A minibinder against an Arthrobacter YlxR family protein

The starting design was a largely helical minibinder of 92 residues, set against an arginine-rich surface of its target, a YlxR family protein from Arthrobacter. All structures and binding outcomes here were predicted by computer, not measured.

Target sequence: MQQRAPEAAPPQRTCIGCRRREDQAVLLRLAVEEIGGVATVVVDPVRRRPGRGAWMHHEPECVELAVKRHAFGRAFRAKVDSSAVVDQFRAHDEAATTAGPRHTNRPT

Starting binder sequence: SRDEYDNMTFSELVRFFEEEMIDDPDELRYFADHVLSAPDLTRDDLERLLKVVSEMVSHMELENDGEWDEWDRRLFEVLIYFRDELRRRLGQ

Predicted structure:
Amino acid sequence: MQQRAPEAAPPQRTCIGCRRREDQAVLLRLAVEEIGGVATVVVDPVRRRPGRGAWMHHEPECVELAVKRHAFGRAFRAKVDSSAVVDQFRAHDEAATTAGPRHTNRPT
Amino acid sequence: SRDEYDNMTFSELVRFFEEEMIDDPDELRYFADHVLSAPDLTRDDLERLLKVVSEMVSHMELENDGEWDEWDRRLFEVLIYFRDELRRRLGQ
């Protein structure tokens, strides 16, 4: 007999950069792919890649914190090349400098 | 997350731990206590969990730049707790 609440809480994960806990839908999944014999961190936006996953906001502040905190190697239990993800998030920051800031709604 | 753990079979919990990073010390403590509450974990289940925990411990120990903050220290303490409980159940 299966029992379930109508509205189970959504899955939550912790951003490896800023360490805030978020609904999984807010975060981008990162995975590891071997490229040329090197364990390489890649973005997995459709969540289809097999193997260990890690989660992070798609924001330059969070990638910089992950670098500072050595979070990629810890998340994947290996020495990994995270440079492509770091560059991708930094390039996103350049595009986003003309966009609005990252804010949730604020009451006045 | 905790609702997920509460709704998984113990075989699913073992697979989840192999495939997802739990790098939040509070979430890891909850996960560890939850899975350790199972009266019927097989020896294979315990060995698979121990392999993952031991890899996490070894990686943190070998990542030796000396830059652990309080979050990292708490995470490491929970990993040692989980590893020691798993070892005890395996008779190691």
């Amino acid at each position: 007999m299966q029992q379930r609440a109508p509205e189970a809480a959504p899955p939550q994960r912790t951003c490896i950069g800023c360490r805030r806990r978020e609904d999984q839908a807010v975060l981008l999944r990162l995975a590891v792919e071997e490229i040329g014999g090197v364990a390489t961190v890649v973005v997995d936006p459709v969540r289809r890649r097999p193997g260990r996953g890690a989660w992070m906001h798609h924001e330059p502040e969070c990638v910089e914190l992950a670098v500072k905190r050595h979070a990629f190697g810890r998340a994947f239990r290996a020495k990994v090349d995270s440079s492509a993800v770091v560059d991708q998030f930094r390039a996103h920051d350049e595009a986003a400098t003309t966009a609005g800031p990252r804010h949730t709604n604020r009451p006045t | 997350s905790r609702d997920e753990y509460d709704n998984m079979t113990f075989s699913e919990l073992v697979r989840f731990f192999e495939e997802e990073m739990i790098d939040d010390p509070d979430e890891l403590r909850y996960f560890a206590d939850h899975v350790l509450s199972a009266p019927d974990l097989t020896r294979d289940d315990l060995e698979r969990l121990l392999k993952v925990v031991s890899e996490m411990v070894s990686h943190m120990e070998l990542e030796n730049d000396g830059e652990w903050d309080e979050w990292d220290r708490r995470l490491f303490e929970v990993l040692i707790y989980f590893r020691d409980e798993l070892r005890r159940r395996l008779g190691q």

Acidic binder side chains formed salt bridges with the target's arginines: E4 and E20 with R13, E27 with R21, E55 with R77, E63 with R74, D69 with R19, and D72 with both R19 and R74. Among these charge pairs, binder F16 lay against target R13, binder M21 against target A75, and binder H59 against target G73, R74, R77 and A78. Each round mutated the working design, meaning the best binder up to that point.

1. D23I came out ahead in the prediction. The aspartate, in a binder loop, had only grazed target T14 and I16, whereas isoleucine settled against both. A branched nonpolar side chain probably suited this small hydrophobic patch well enough to outweigh the loss of a hydrogen bond from binder D24 to target T14. The mutation entered the working design.

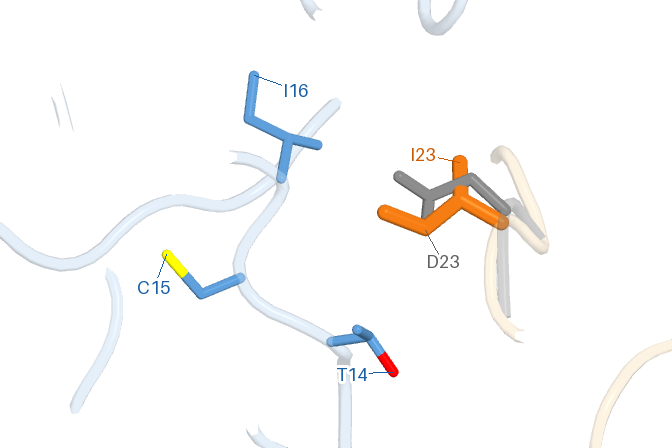
D23I beside target T14, C15 and I16, with the old side chain in gray, the new one in orange and target residues in blue. In every panel, a dashed line is a polar contact in that particular model; the description keeps to bonds found in a majority of the models.

2. E4N+F16H+E63M fell far behind in the prediction and was dropped. In the binder's first helix, N4 lost the glutamate's salt bridge to target R13 and its contact with target P11. In the second helix, H16 no longer rested on R13 as phenylalanine had. Loop position 63 exchanged a salt bridge to target R74 for contact with target H70. Loosening the hold on R13 was a plausible cause, but no single mutation could be blamed.

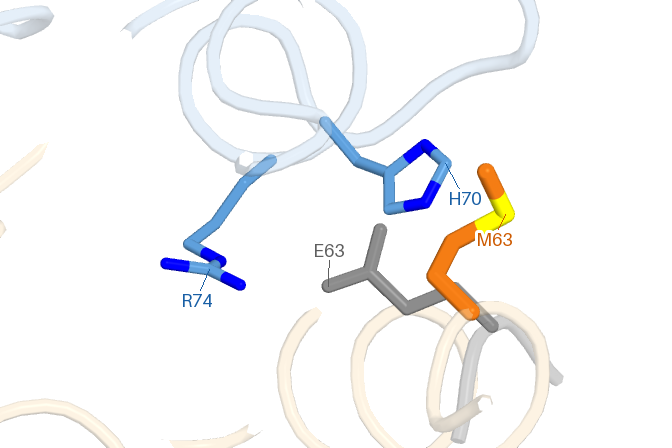
E63M with target H70 and R74.

3. E19H came out level with the working design and was not kept. This position in the second helix formed a hydrogen bond to target G53, backbone to backbone, which survived the change of side chain. Histidine added contact with target G51, to no evident benefit.

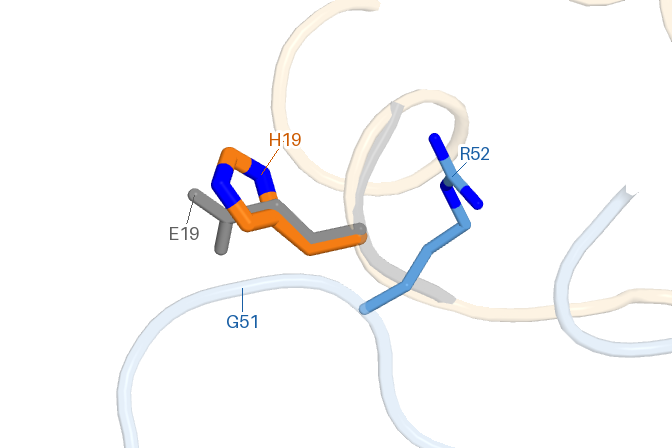
E19H with target G51 and R52.

4. H59M moved the design ahead in the prediction and was carried forward. In the fourth helix, histidine had hydrogen-bonded to the backbone of target G73 and R74. Methionine gave up those bonds and the contact with R74 but still lay against target G73, R77 and A78, where a flexible nonpolar chain may have fitted better than a polar ring. Elsewhere, the backbone of binder E18 gained a hydrogen bond to target R77, and binder R2 no longer sat near the similarly charged target R21.

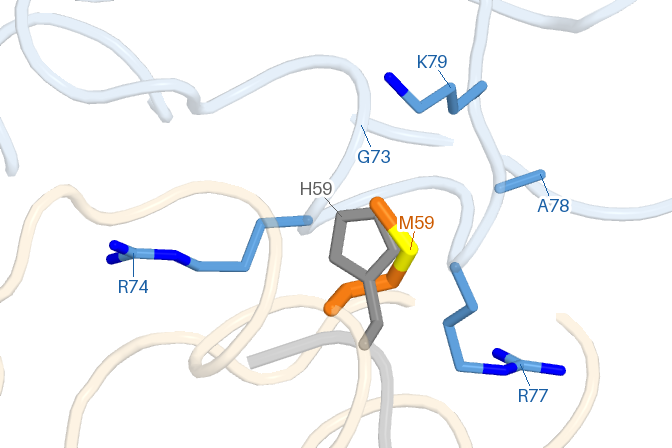
H59M with target G73, R74, R77, A78 and K79.

5. D72F left the design far behind in the prediction. The aspartate in the fifth helix had bridged target R19 and R74. Phenylalanine leaned on target R69 and R74 but could offer them no countercharge, and binder R2 again approached target R21. The lost salt bridges were the likeliest explanation, and D72 stayed.

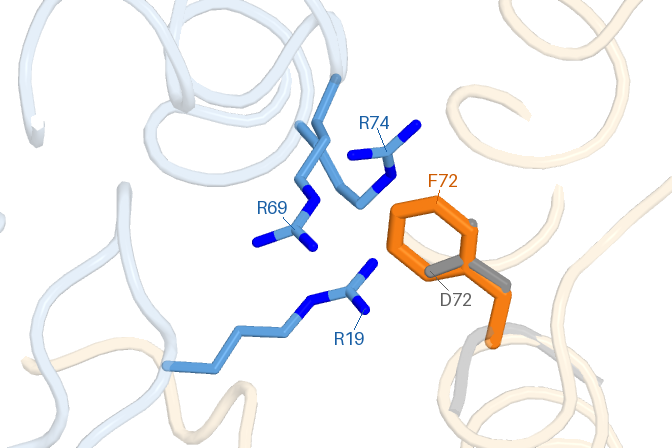
D72F with target R19, R69 and R74.

6. With E20Q, the prediction hardly moved, and the glutamate was retained. Glutamine in this loop preserved the hydrogen bond to target W55 while losing the salt bridge to target R13. The charge seemed dispensable, perhaps because binder E4 also paired with that arginine.

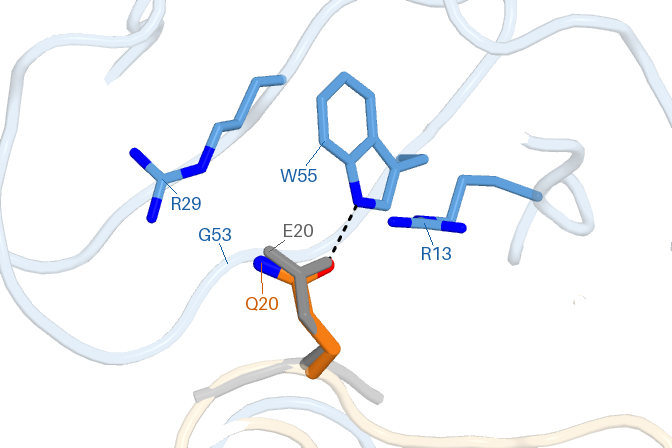
E20Q with target R13, R29, G53 and W55.

7. G91S came out neither ahead nor behind and was set aside. The position lay in a loop near the binder's C terminus, where neither glycine nor serine made lasting contact with the target.

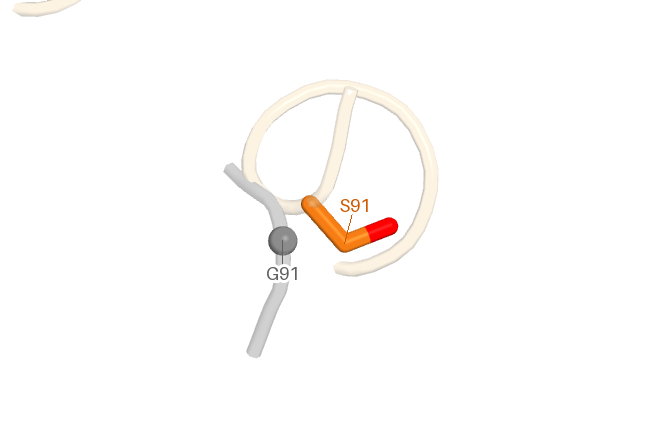
G91S, with no target residue near enough to be drawn.

8. S1G also finished level, leaving serine in place. At the binder's N terminus, serine had touched target Q12 and hydrogen-bonded to its backbone. Glycine bonded to that backbone through its own, which suggested that the side chain contributed little.

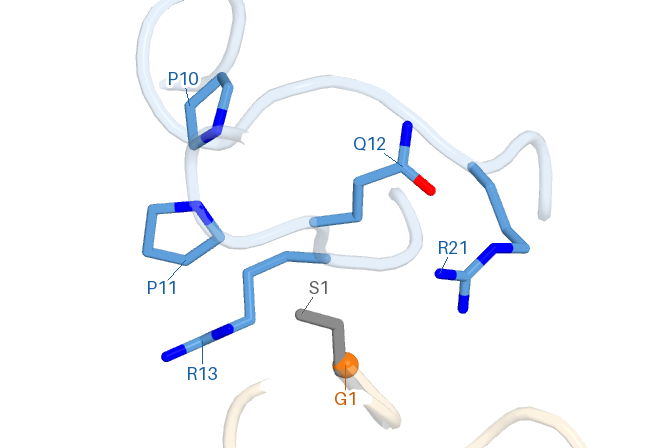
S1G with target P10, P11, Q12, R13 and R21.

9. E19Y roughly matched the working design in the prediction and was not adopted. Tyrosine lay along target G51 and R52, and the backbone bond to target G53 persisted. As with histidine, extra contact brought no advantage.

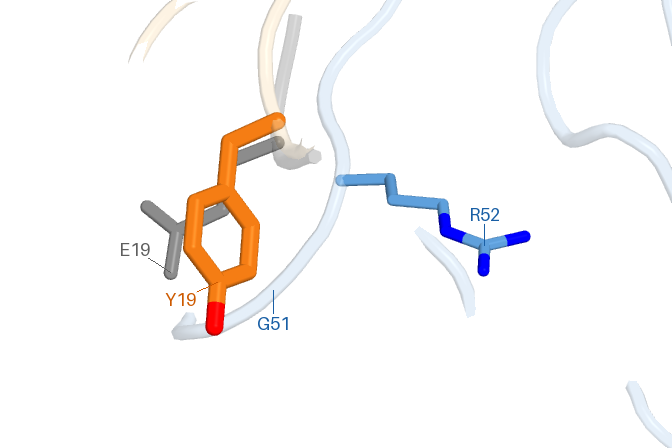
E19Y with target G51 and R52.

10. The charge reversal E19K made no appreciable difference and was passed over. Lysine held the same backbone bond to target G53. Even on this basic target a positive charge was tolerated here, presumably because the side chain did not engage the surface.

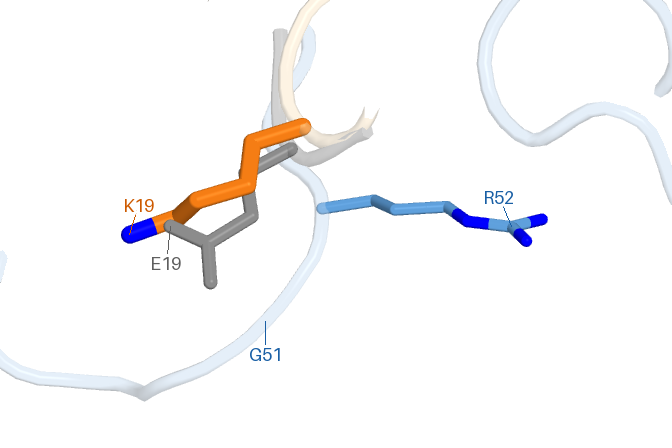
E19K with target G51 and R52.

11. R2F+M21P+D65P, all in binder loops, came out ahead in the prediction. R2 had no stable partner in the working design, while F2 rested against target R21. Binder M21 had touched target R74 and A75, and proline instead nestled against target G53, A54 and A75. Position 65 made no persistent contact before or after. The binder's N terminus also shifted: S1 left target Q12 and bonded through its backbone to target R21, and E4 lost touch with target P11. New packing or stiffer loops might have helped, but the round could not separate these effects. All three mutations joined the working design.

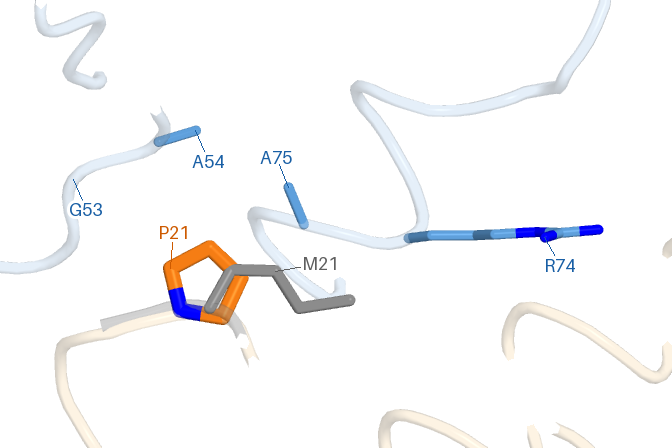
M21P with target G53, A54, R74 and A75.

12. E19W ran even with the new working design and was not retained. Like tyrosine, tryptophan added contact with target G51 and R52 and preserved the bond to target G53. This supported the inference that binder position 19 acted mainly through its backbone.

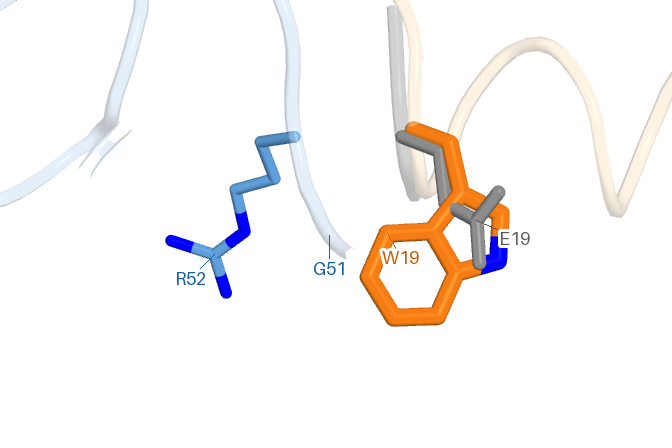
E19W with target G51 and R52.

13. E20Q, repeated in this background, again came out level and was left out. The salt bridge to target R13 disappeared and the hydrogen bond to target W55 remained, just as in round 6.

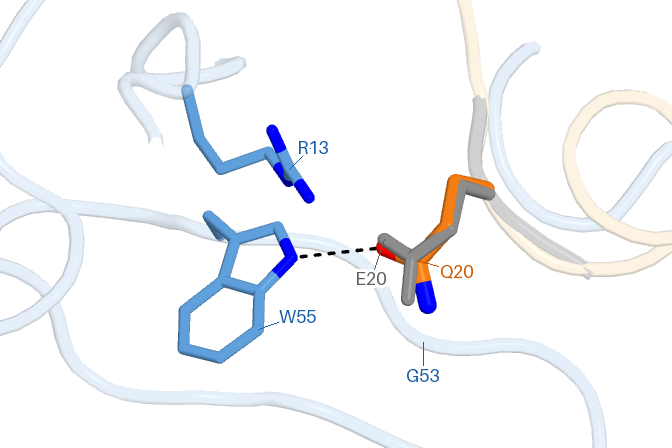
E20Q with target R13, G53 and W55.

14. For F16Y the prediction was essentially unchanged, so phenylalanine stayed. Tyrosine kept the ring against target R13 and added a hydrogen bond to it. The shared aromatic ring probably supplied what mattered at this position.

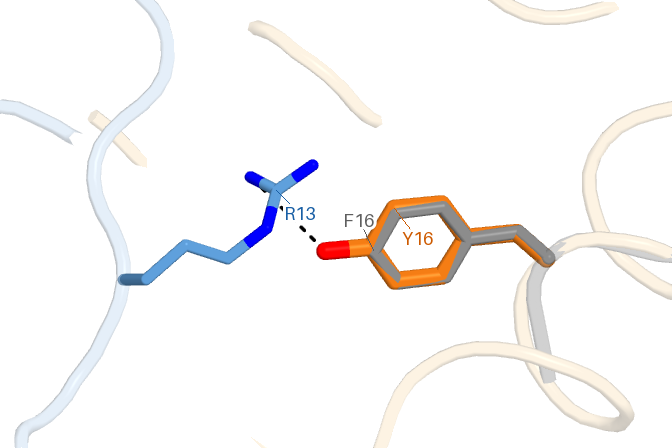
F16Y with target R13.

15. P21V kept pace with the working design without replacing it. Valine touched target A54 and A75 as proline had, but contacted target R52 in place of G53. That arginine lost both a salt bridge with binder E55 and an unfavorable approach to binder K51, changes that may have offset each other. Proline's rigidity did not appear essential.

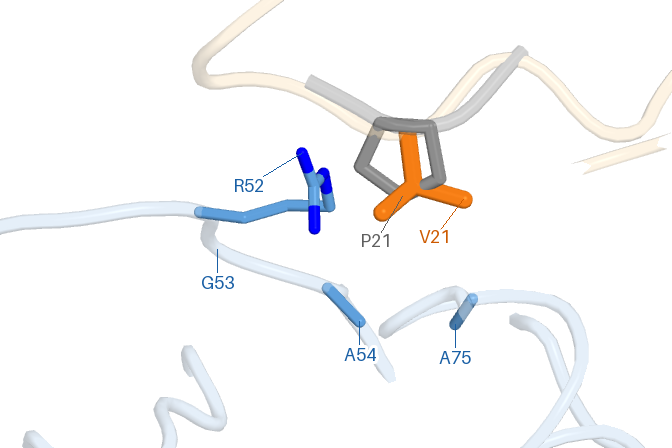
P21V with target R52, G53, A54 and A75.

16. E63L ended level in the prediction and was not taken up. Leucine lost the salt bridge to target R74, stayed against target H70 and reached target G73, while binder N64 also met H70. The added packing may have compensated for the charge. This hinted that losing the same bridge did not by itself explain round 2, although the side chain and background differed.

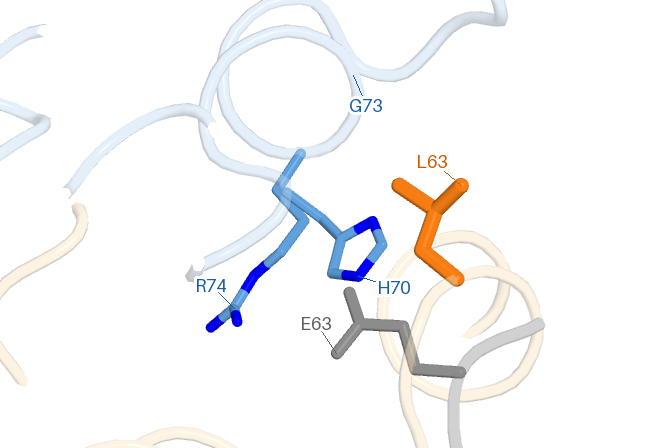
E63L with target H70, G73 and R74.

The best design overall was the one from round 11, which carried R2F+M21P+D23I+H59M+D65P relative to the start. It came out far ahead of the starting design in the prediction, and its interface was modelled with confidence.

Final binder sequence: SFDEYDNMTFSELVRFFEEEPIIDPDELRYFADHVLSAPDLTRDDLERLLKVVSEMVSMMELENPGEWDEWDRRLFEVLIYFRDELRRRLGQ

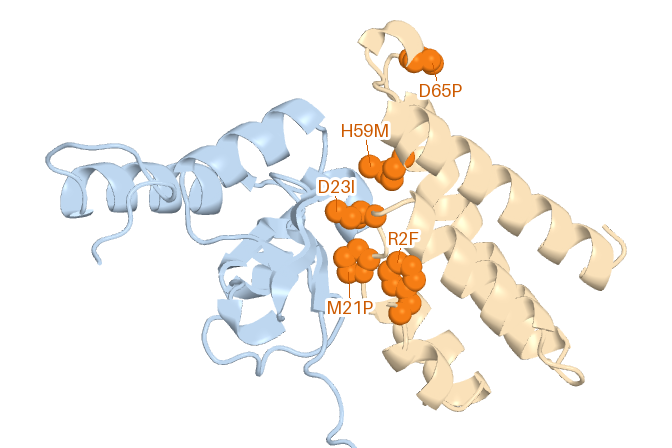
The whole final complex, with the target in pale blue, the binder in pale orange and side chains that differ from the start as orange spheres.

Against this target, the predictions favored acidic side chains facing the arginines, combined with nonpolar packing at particular sites. The clearest preferences were for isoleucine at binder position 23, against target T14 and I16, methionine at 59, against target G73, R77 and A78, and aspartate at 72, bridging target R19 and R74. Proline and valine served about equally at binder position 21, as did phenylalanine and tyrosine at 16. Support for binder F2 and E4 came only from combined mutations, and binder E27, E55 and D69 formed salt bridges that were never tested by substitution.

Binder position 19 accepted every side chain tried, 20 accepted glutamine and 63 accepted leucine, so neither an added contact nor a lost salt bridge was enough to foretell an outcome. The changes to avoid, according to the predictions, were replacing binder D72 with phenylalanine and stripping the contacts of binder E4 and F16 from target R13 together with the bridge from binder E63 to target R74.